# Editing a nanobody against a MucR family regulator

The target was a MucR family transcriptional regulator from Rhodobacterales.

Target sequence: MSGTGAGDGSGRGLRPRPAVPVETSVTPDYIICLETGRKLVLLRRHLRERLNLTPEEYRRKWGLPPEYPMAAPNYARKRAQIYP

Starting nanobody, numbered sequentially along the chain: DVQLVESGGGSVQAGGSLRLSCAASGKTLSDYIMGWFRQAPGKEREGVAAGAFLIGRTYYADSVKGRFTVSLDNAENTVYLQMNSLKPEDTALYYCAAKPPGGGPIWEGLSDYYWGQGTQVTVSS

The two are predicted to dock like this:
Amino acid sequence: MSGTGAGDGSGRGLRPRPAVPVETSVTPDYIICLETGRKLVLLRRHLRERLNLTPEEYRRKWGLPPEYPMAAPNYARKRAQIYP
Amino acid sequence: DVQLVESGGGSVQAGGSLRLSCAASGKTLSDYIMGWFRQAPGKEREGVAAGAFLIGRTYYADSVKGRFTVSLDNAENTVYLQMNSLKPEDTALYYCAAKPPGGGPIWEGLSDYYWGQGTQVTVSS
């Protein structure tokens, strides 16, 4: 087997533009999907149901840190308060 | 409204360190994009560092990368700017600013930010 694909070209072409800037895609009350531009409370469900993406695949595609949330922070905080 | 109070400014010799603090009351700073800006006499205000803590990202101007670190203490509701290896070019009035959620790109729309009063940093050679 040839060893092609060993990442000798770090450029993968231009990355698609996100629907909004990554740094402003999360507010306490909603997350804007970088793929679709939709405002959501539950990003994980949207990724699975509409895009067939796991959170890990989504984070990798957009260069997101592991801390990037999959639900709006206020929703996650309320859920953690109720279901520790 | 967010009321921001900076502290920690002062005079230091080149190569030294300072830590700036930006404290708020009444609002949780982790919900904002928190920025540090600076303005030297006769120059435009420029972004220095920012923390988008809800997404786990920090941002730095090229001139300060590797020397400055922005961080958040949730328990104290305080944002810090650790400034190491200071140079005379870092001399400026430093401002803490809070970008409201849901706005446009970082470093833009500055009229919508909440601003502190500023704290002076002077670096002598």

All structures and binding outcomes here were computed rather than measured.

## Glycine 56 to histidine, arginine 57 to lysine, proline 101 to glycine

After these edits, the binder was predicted to hold the target more tightly than the starting design did. In CDR2, His56 packed against the target's Glu67, which glycine had only brushed. Lys57 stayed against the target's Pro65 but gave up arginine's contact with Val22 and hydrogen bond to the Gly63 backbone. In CDR3, Gly101 lost proline's packing on the target's Thr27 and Pro28. Histidine's reach may have helped, though no edit was isolated. This design became the template.

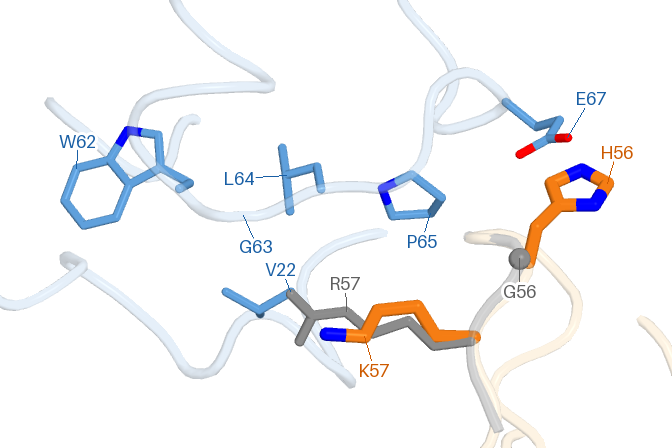
Arginine 57 to lysine and glycine 56 to histidine near target Gly63, Pro65 and Glu67, with old side chains gray, new ones orange and target residues blue. In every panel, a dashed line is a polar contact in that particular model; a bond that most other predictions lack is treated as absent in the text.

## Leucine 54 to glutamate

This edit left a far weaker predicted binder than the template, with no reliable pose. Leu54, in CDR2, had nestled against the target's Val26, Thr27, Pro28 and Pro73. Burying a charge against that largely nonpolar patch was probably too costly.

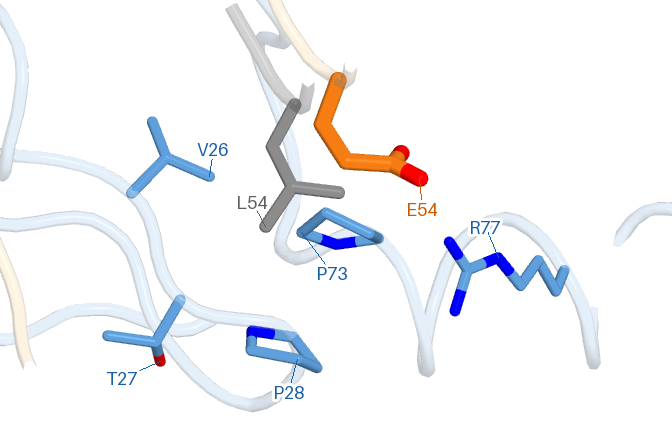
Leucine 54 to glutamate, overlaid on the template pose beside target Val26, Pro28 and Pro73.

## Aspartate 31 to glutamate, glycine 102 to alanine, glycine 103 to serine

Once these edits were introduced, the modelled interaction weakened sharply. In CDR1, Glu31 still touched the target's Pro28 but lost aspartate's salt bridge to Arg77. Both CDR3 glycines had hydrogen-bonded through their backbones to the target's Thr24, and neither replacement did. Side chains may have hindered the loop's close approach, although the missing salt bridge could also have mattered.

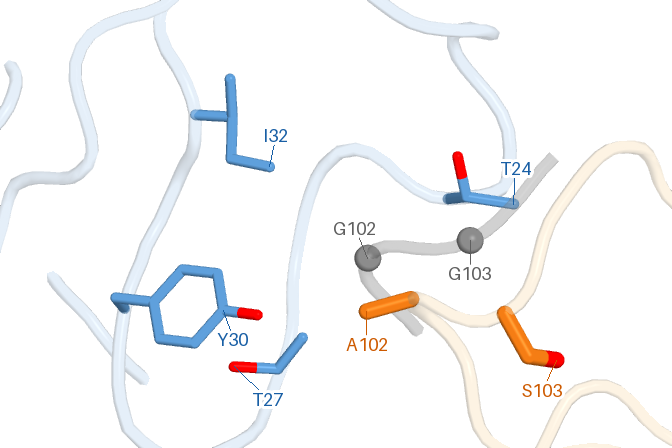
Glycine 102 to alanine and glycine 103 to serine near target Thr24, Thr27 and Tyr30.

## Histidine 56 to glycine, glycine 101 to proline, proline 105 to lysine

With these edits, the binder's predicted hold was looser than the template's. Gly56 gave up the packing on the target's Glu67. Pro101 regained the target's Thr27 and Pro28, but neighboring Gly102 lost its backbone bond to Thr24, perhaps because proline constrained the loop. Lys105, in CDR3, rested on the target's Pro21 as proline had.

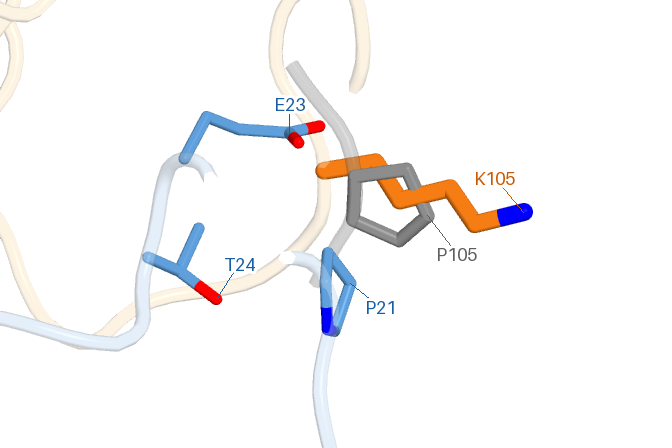
Proline 105 to lysine near target Pro21, Glu23 and Thr24.

## Isoleucine 55 to proline, tyrosine 59 to valine, glycine 101 to alanine

These edits made the binder much weaker in the prediction, and its placement became uncertain. In CDR2, Ile55 had packed among the target's Val22, Glu23, Val26 and Tyr68, while Tyr59 lay against Glu23. Proline and valine would offer less reach, a plausible cause, though Ala101 could have contributed.

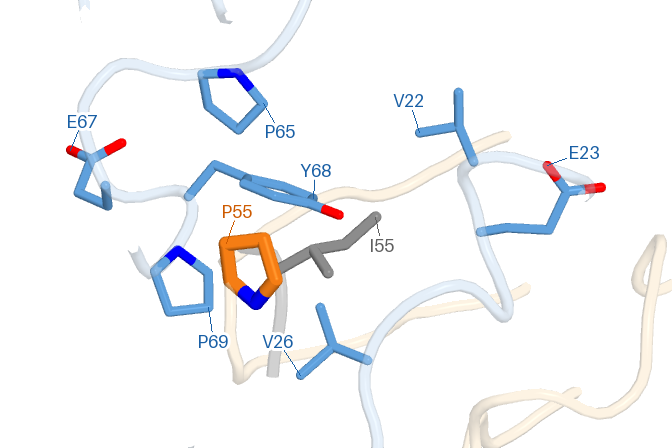
Isoleucine 55 to proline, overlaid on the template pose beside target Val22, Val26 and Tyr68.

## Aspartate 31 to serine, isoleucine 55 to tyrosine, proline 105 to tyrosine

Once these edits were in place, the computed interaction fell off steeply, leaving no dependable pose. Serine could not supply Asp31's charge opposite the target's Arg77. Tyrosine may have been too bulky for Ile55's niche, and the second tyrosine replaced a compact ring that had rested on the target's Pro21.

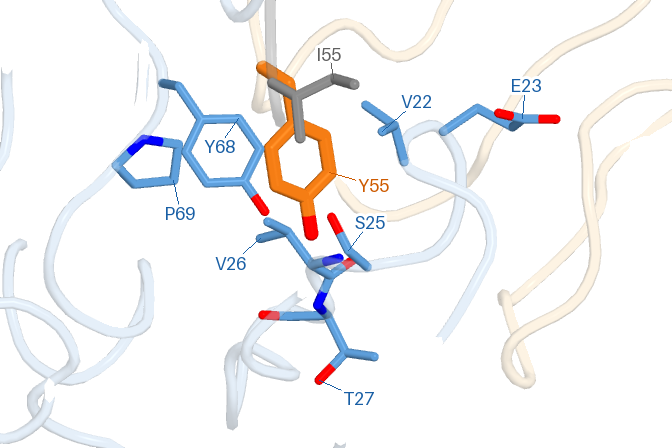
Isoleucine 55 to tyrosine, overlaid on the template pose near target Val22, Val26 and Tyr68.

## Aspartate 31 to serine, tyrosine 59 to glutamate, glycine 101 to methionine

After these edits, the binder was expected to hold on far more loosely than the template, and no convincing pose emerged. Besides removing the charge that paired with the target's Arg77, they put an acid where Tyr59 had met the target's Glu23, inviting repulsion. Met101 also added bulk where glycine had skimmed the surface.

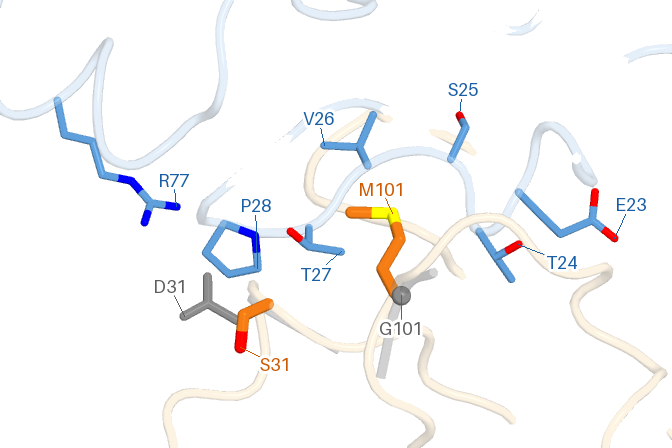
Glycine 101 to methionine and aspartate 31 to serine, overlaid on the template pose near target Thr24, Pro28 and Arg77.

## Leucine 54 to proline, tyrosine 59 to leucine, proline 105 to alanine

This combination left a much weaker predicted binder. Pro54 retained only the target's Val26 from leucine's patch. Leu59 still met the target's Glu23, while Ala105 scarcely reached Pro21. The binder's Lys57 traded Pro65 for a salt bridge with Glu23, and Ile106 lost its packing on that glutamate. The salt bridge and added backbone bonds to the target's Thr24 apparently could not offset the lost packing.

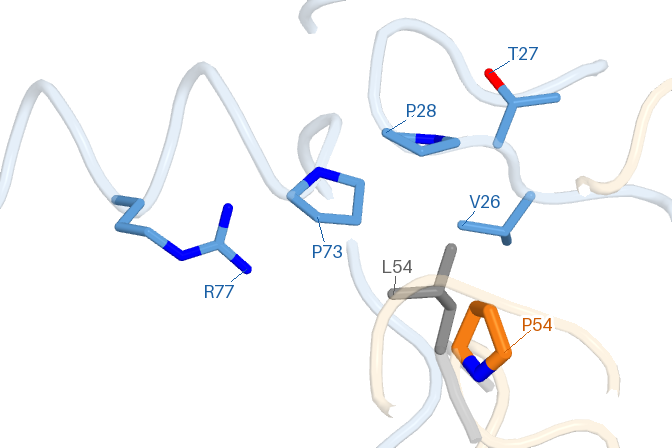
Leucine 54 to proline near target Val26, Thr27, Pro28 and Pro73.

## Tyrosine 59 to arginine, glycine 102 to glutamine, isoleucine 106 to histidine

With these edits introduced, the modelled interaction weakened greatly and the pose became unreliable. Tyr59 and CDR3's Ile106 had both packed on the target's Glu23, and Gly102 had bonded to the Thr24 backbone. Arginine might seem a natural partner for glutamate, but any benefit may have been outweighed by lost packing or crowding from Gln102.

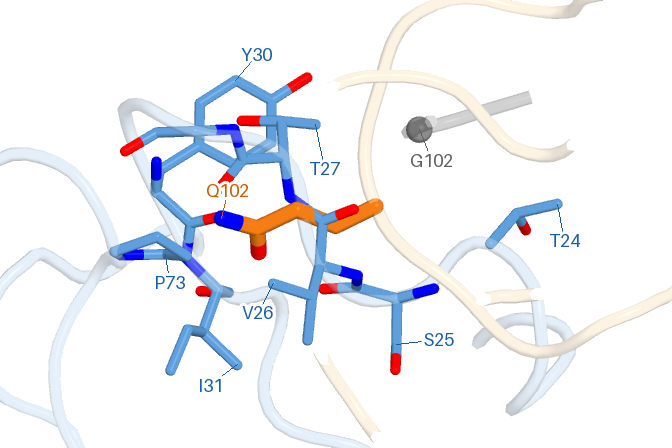
Glycine 102 to glutamine, overlaid on the template pose near target Thr24, Thr27 and Tyr30.

## Lysine 99 to arginine

After this edit, the binder was predicted to grip more tightly than the template. Both side chains at this CDR3 position were positive and only grazed the target's Thr24, so the contacts did not explain the gain. Arg99 was carried into the new template.

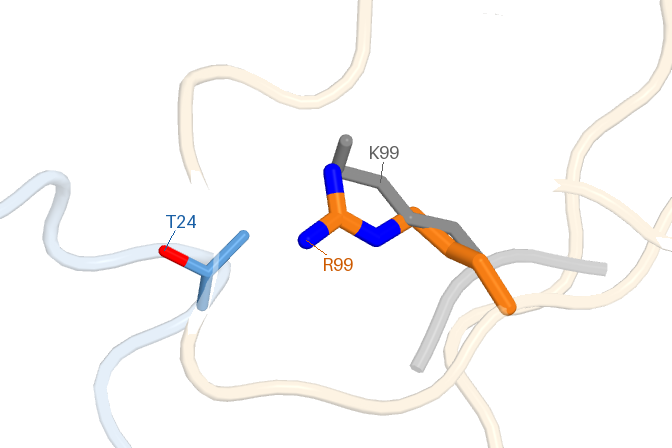
Lysine 99 to arginine near target Thr24.

## Isoleucine 33 to alanine, histidine 56 to glycine, proline 105 to lysine

These edits left the binder far weaker by prediction. Ala33, in CDR1, lost isoleucine's packing on the target's Thr24, Gly56 let go of Glu67, and Lys105 only brushed Pro21 and Thr24. The binder shifted, pulling Leu54 off the target's Thr27, Pro28 and Pro73 while forming a few contacts elsewhere. Trimming two supporting side chains may have unseated it.

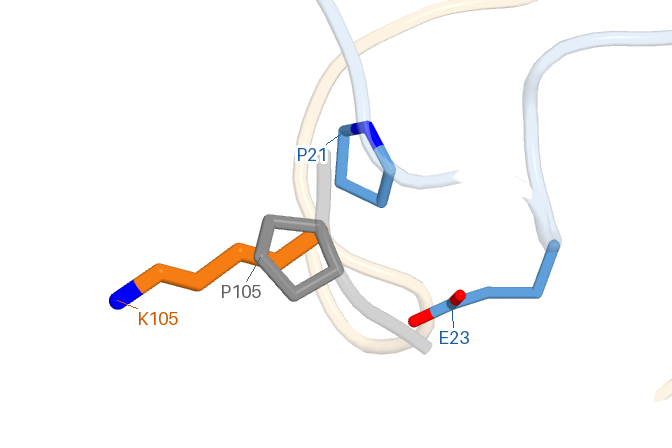
Proline 105 to lysine near target Pro21 and Glu23.

## Serine 30 to arginine, proline 100 to glutamate, proline 105 to lysine

Once these edits were introduced, the predicted interaction strengthened. The new side chains offered little explanation. Arg30, in CDR1, sat near the target's like-charged Arg77, where serine had made no lasting contact. Position 100 stayed off the target, and Lys105 loosened the contact with its Pro21.

However, the binder's Gly103 now bonded to the target's Thr24 backbone, and Gly104 gained a bond to the same residue. Removing two prolines may have let CDR3 settle better. All three edits entered the template.

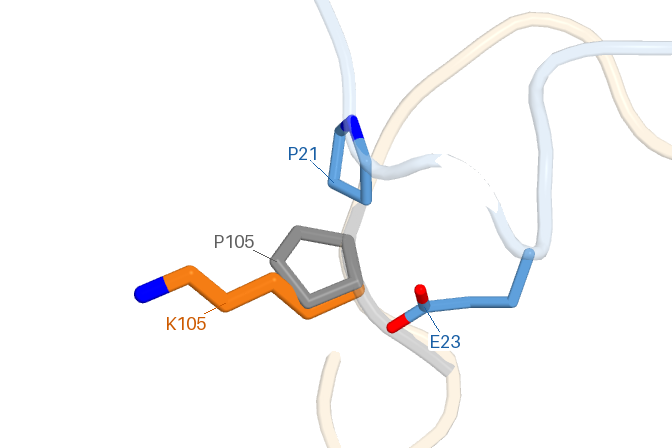
Proline 105 to lysine beside target Pro21 and Glu23.

## Arginine 30 to serine, leucine 54 to valine, isoleucine 55 to valine

After these edits, the computed hold was far looser than the template's. Ser30 removed the like-charge pairing with the target's Arg77. Val54 kept the target's Val26 and picked up Pro69, but lost Thr27, Pro28 and Pro73, while Val55 lost Val26. The binder's His56 and Lys57 also left their partners. The valines were probably too short: being hydrophobic did not seem sufficient.

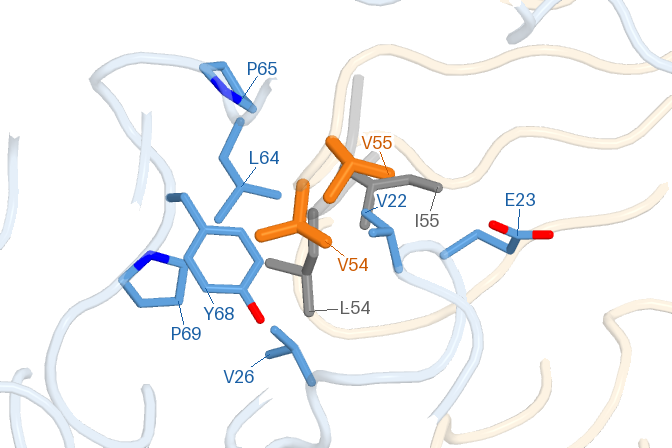
Isoleucine 55 to valine and leucine 54 to valine near target Val22, Val26 and Tyr68, with the template overlaid on the new pose.

## Lysine 57 to valine

This single edit produced a much weaker predicted binder. Lysine had lain against the target's Pro65, whereas valine merely grazed Glu23. The pose shifted, and the binder's Leu54 again lost the target's Thr27, Pro28 and Pro73. Lysine's length, and possibly its charge near the target's glutamates, appeared to keep CDR2 in position.

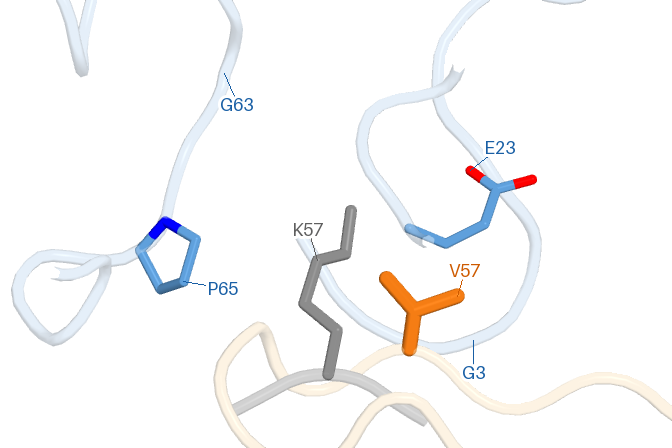
Lysine 57 to valine near target Glu23, Gly63 and Pro65.

## Isoleucine 55 to glycine, glycine 104 to tyrosine, isoleucine 106 to methionine

Once these edits were made, the modelled interaction weakened drastically, with no trustworthy pose. Gly55 had no side chain to fill isoleucine's niche. Tyr104 put a large ring where glycine had bonded to the target's Thr24, and Met106 replaced a branched side chain that had packed on Glu23. Any of these could have contributed.

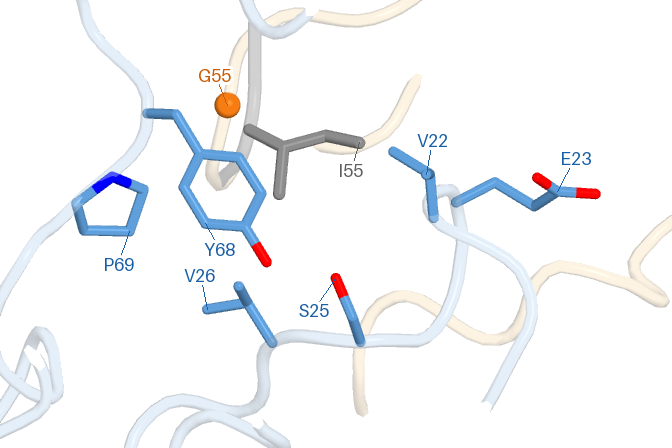
Isoleucine 55 to glycine, overlaid on the template pose near target Val22, Val26 and Tyr68.

## Histidine 56 to glycine, lysine 57 to arginine, tryptophan 107 to phenylalanine

After these edits, the binder was predicted to hold on more loosely than the template. Arg57 kept the target's Pro65 and restored the hydrogen bond to Gly63, but Gly56 surrendered the packing on Glu67. Neither aromatic residue at CDR3 position 107 made steady target contact. Losing histidine was a plausible cause, since every design that removed it fell back, although always with other edits.

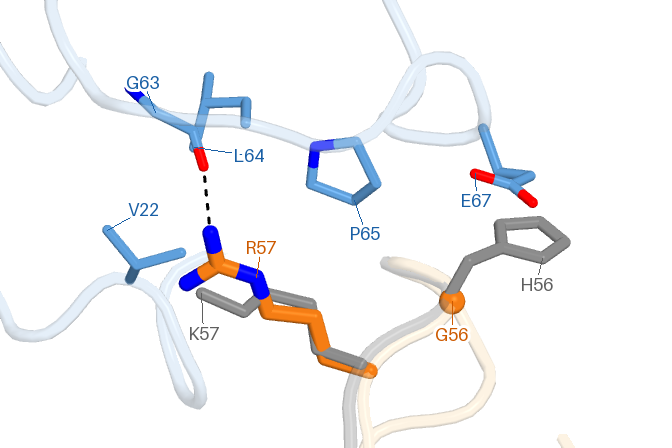
Lysine 57 to arginine and histidine 56 to glycine near target Gly63, Pro65 and Glu67.

## What this target wants from a binder

The best design carried Arg30, His56, Lys57, Arg99, Glu100, Gly101 and Lys105. It was predicted to bind far better than the starting nanobody, with a confidently modelled interface.

Final sequence: DVQLVESGGGSVQAGGSLRLSCAASGKTLRDYIMGWFRQAPGKEREGVAAGAFLIHKTYYADSVKGRFTVSLDNAENTVYLQMNSLKPEDTALYYCAAREGGGGKIWEGLSDYYWGQGTQVTVSS

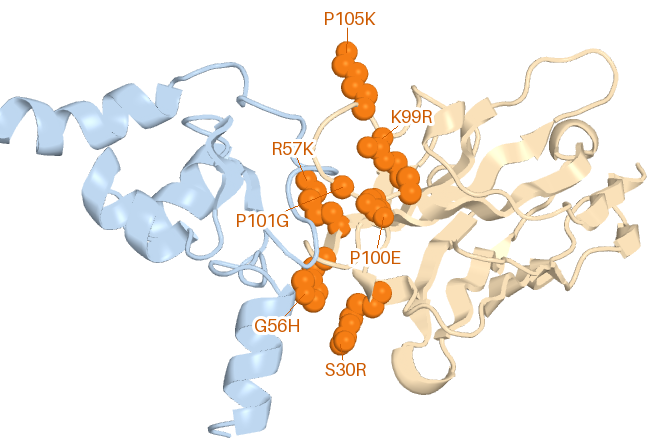
The final complex, with the target pale blue, the binder pale orange and side chains that differ from the start as orange spheres.

The predictions favored a closely fitted CDR2: Leu54 on the target's Val26, Thr27, Pro28 and Pro73, Ile55 among Val22, Glu23, Val26 and Tyr68, and a long, positive side chain at binder position 57 against Pro65. Single edits argued against glutamate at 54 and valine at 57, and for arginine at 99.

Less directly, they favored the binder's Asp31 paired with the target's Arg77, Ile33 on Thr24, His56 on Glu67, and Tyr59 and Ile106 against Glu23. In CDR3, they favored glycines at 102 to 104, with backbones free to bond to the target's Thr24. The edits to avoid, by these predictions, were those that shortened, enlarged or charged the hydrophobic pair at 54 and 55, disrupted the salt bridge, or added side chains to that glycine stretch.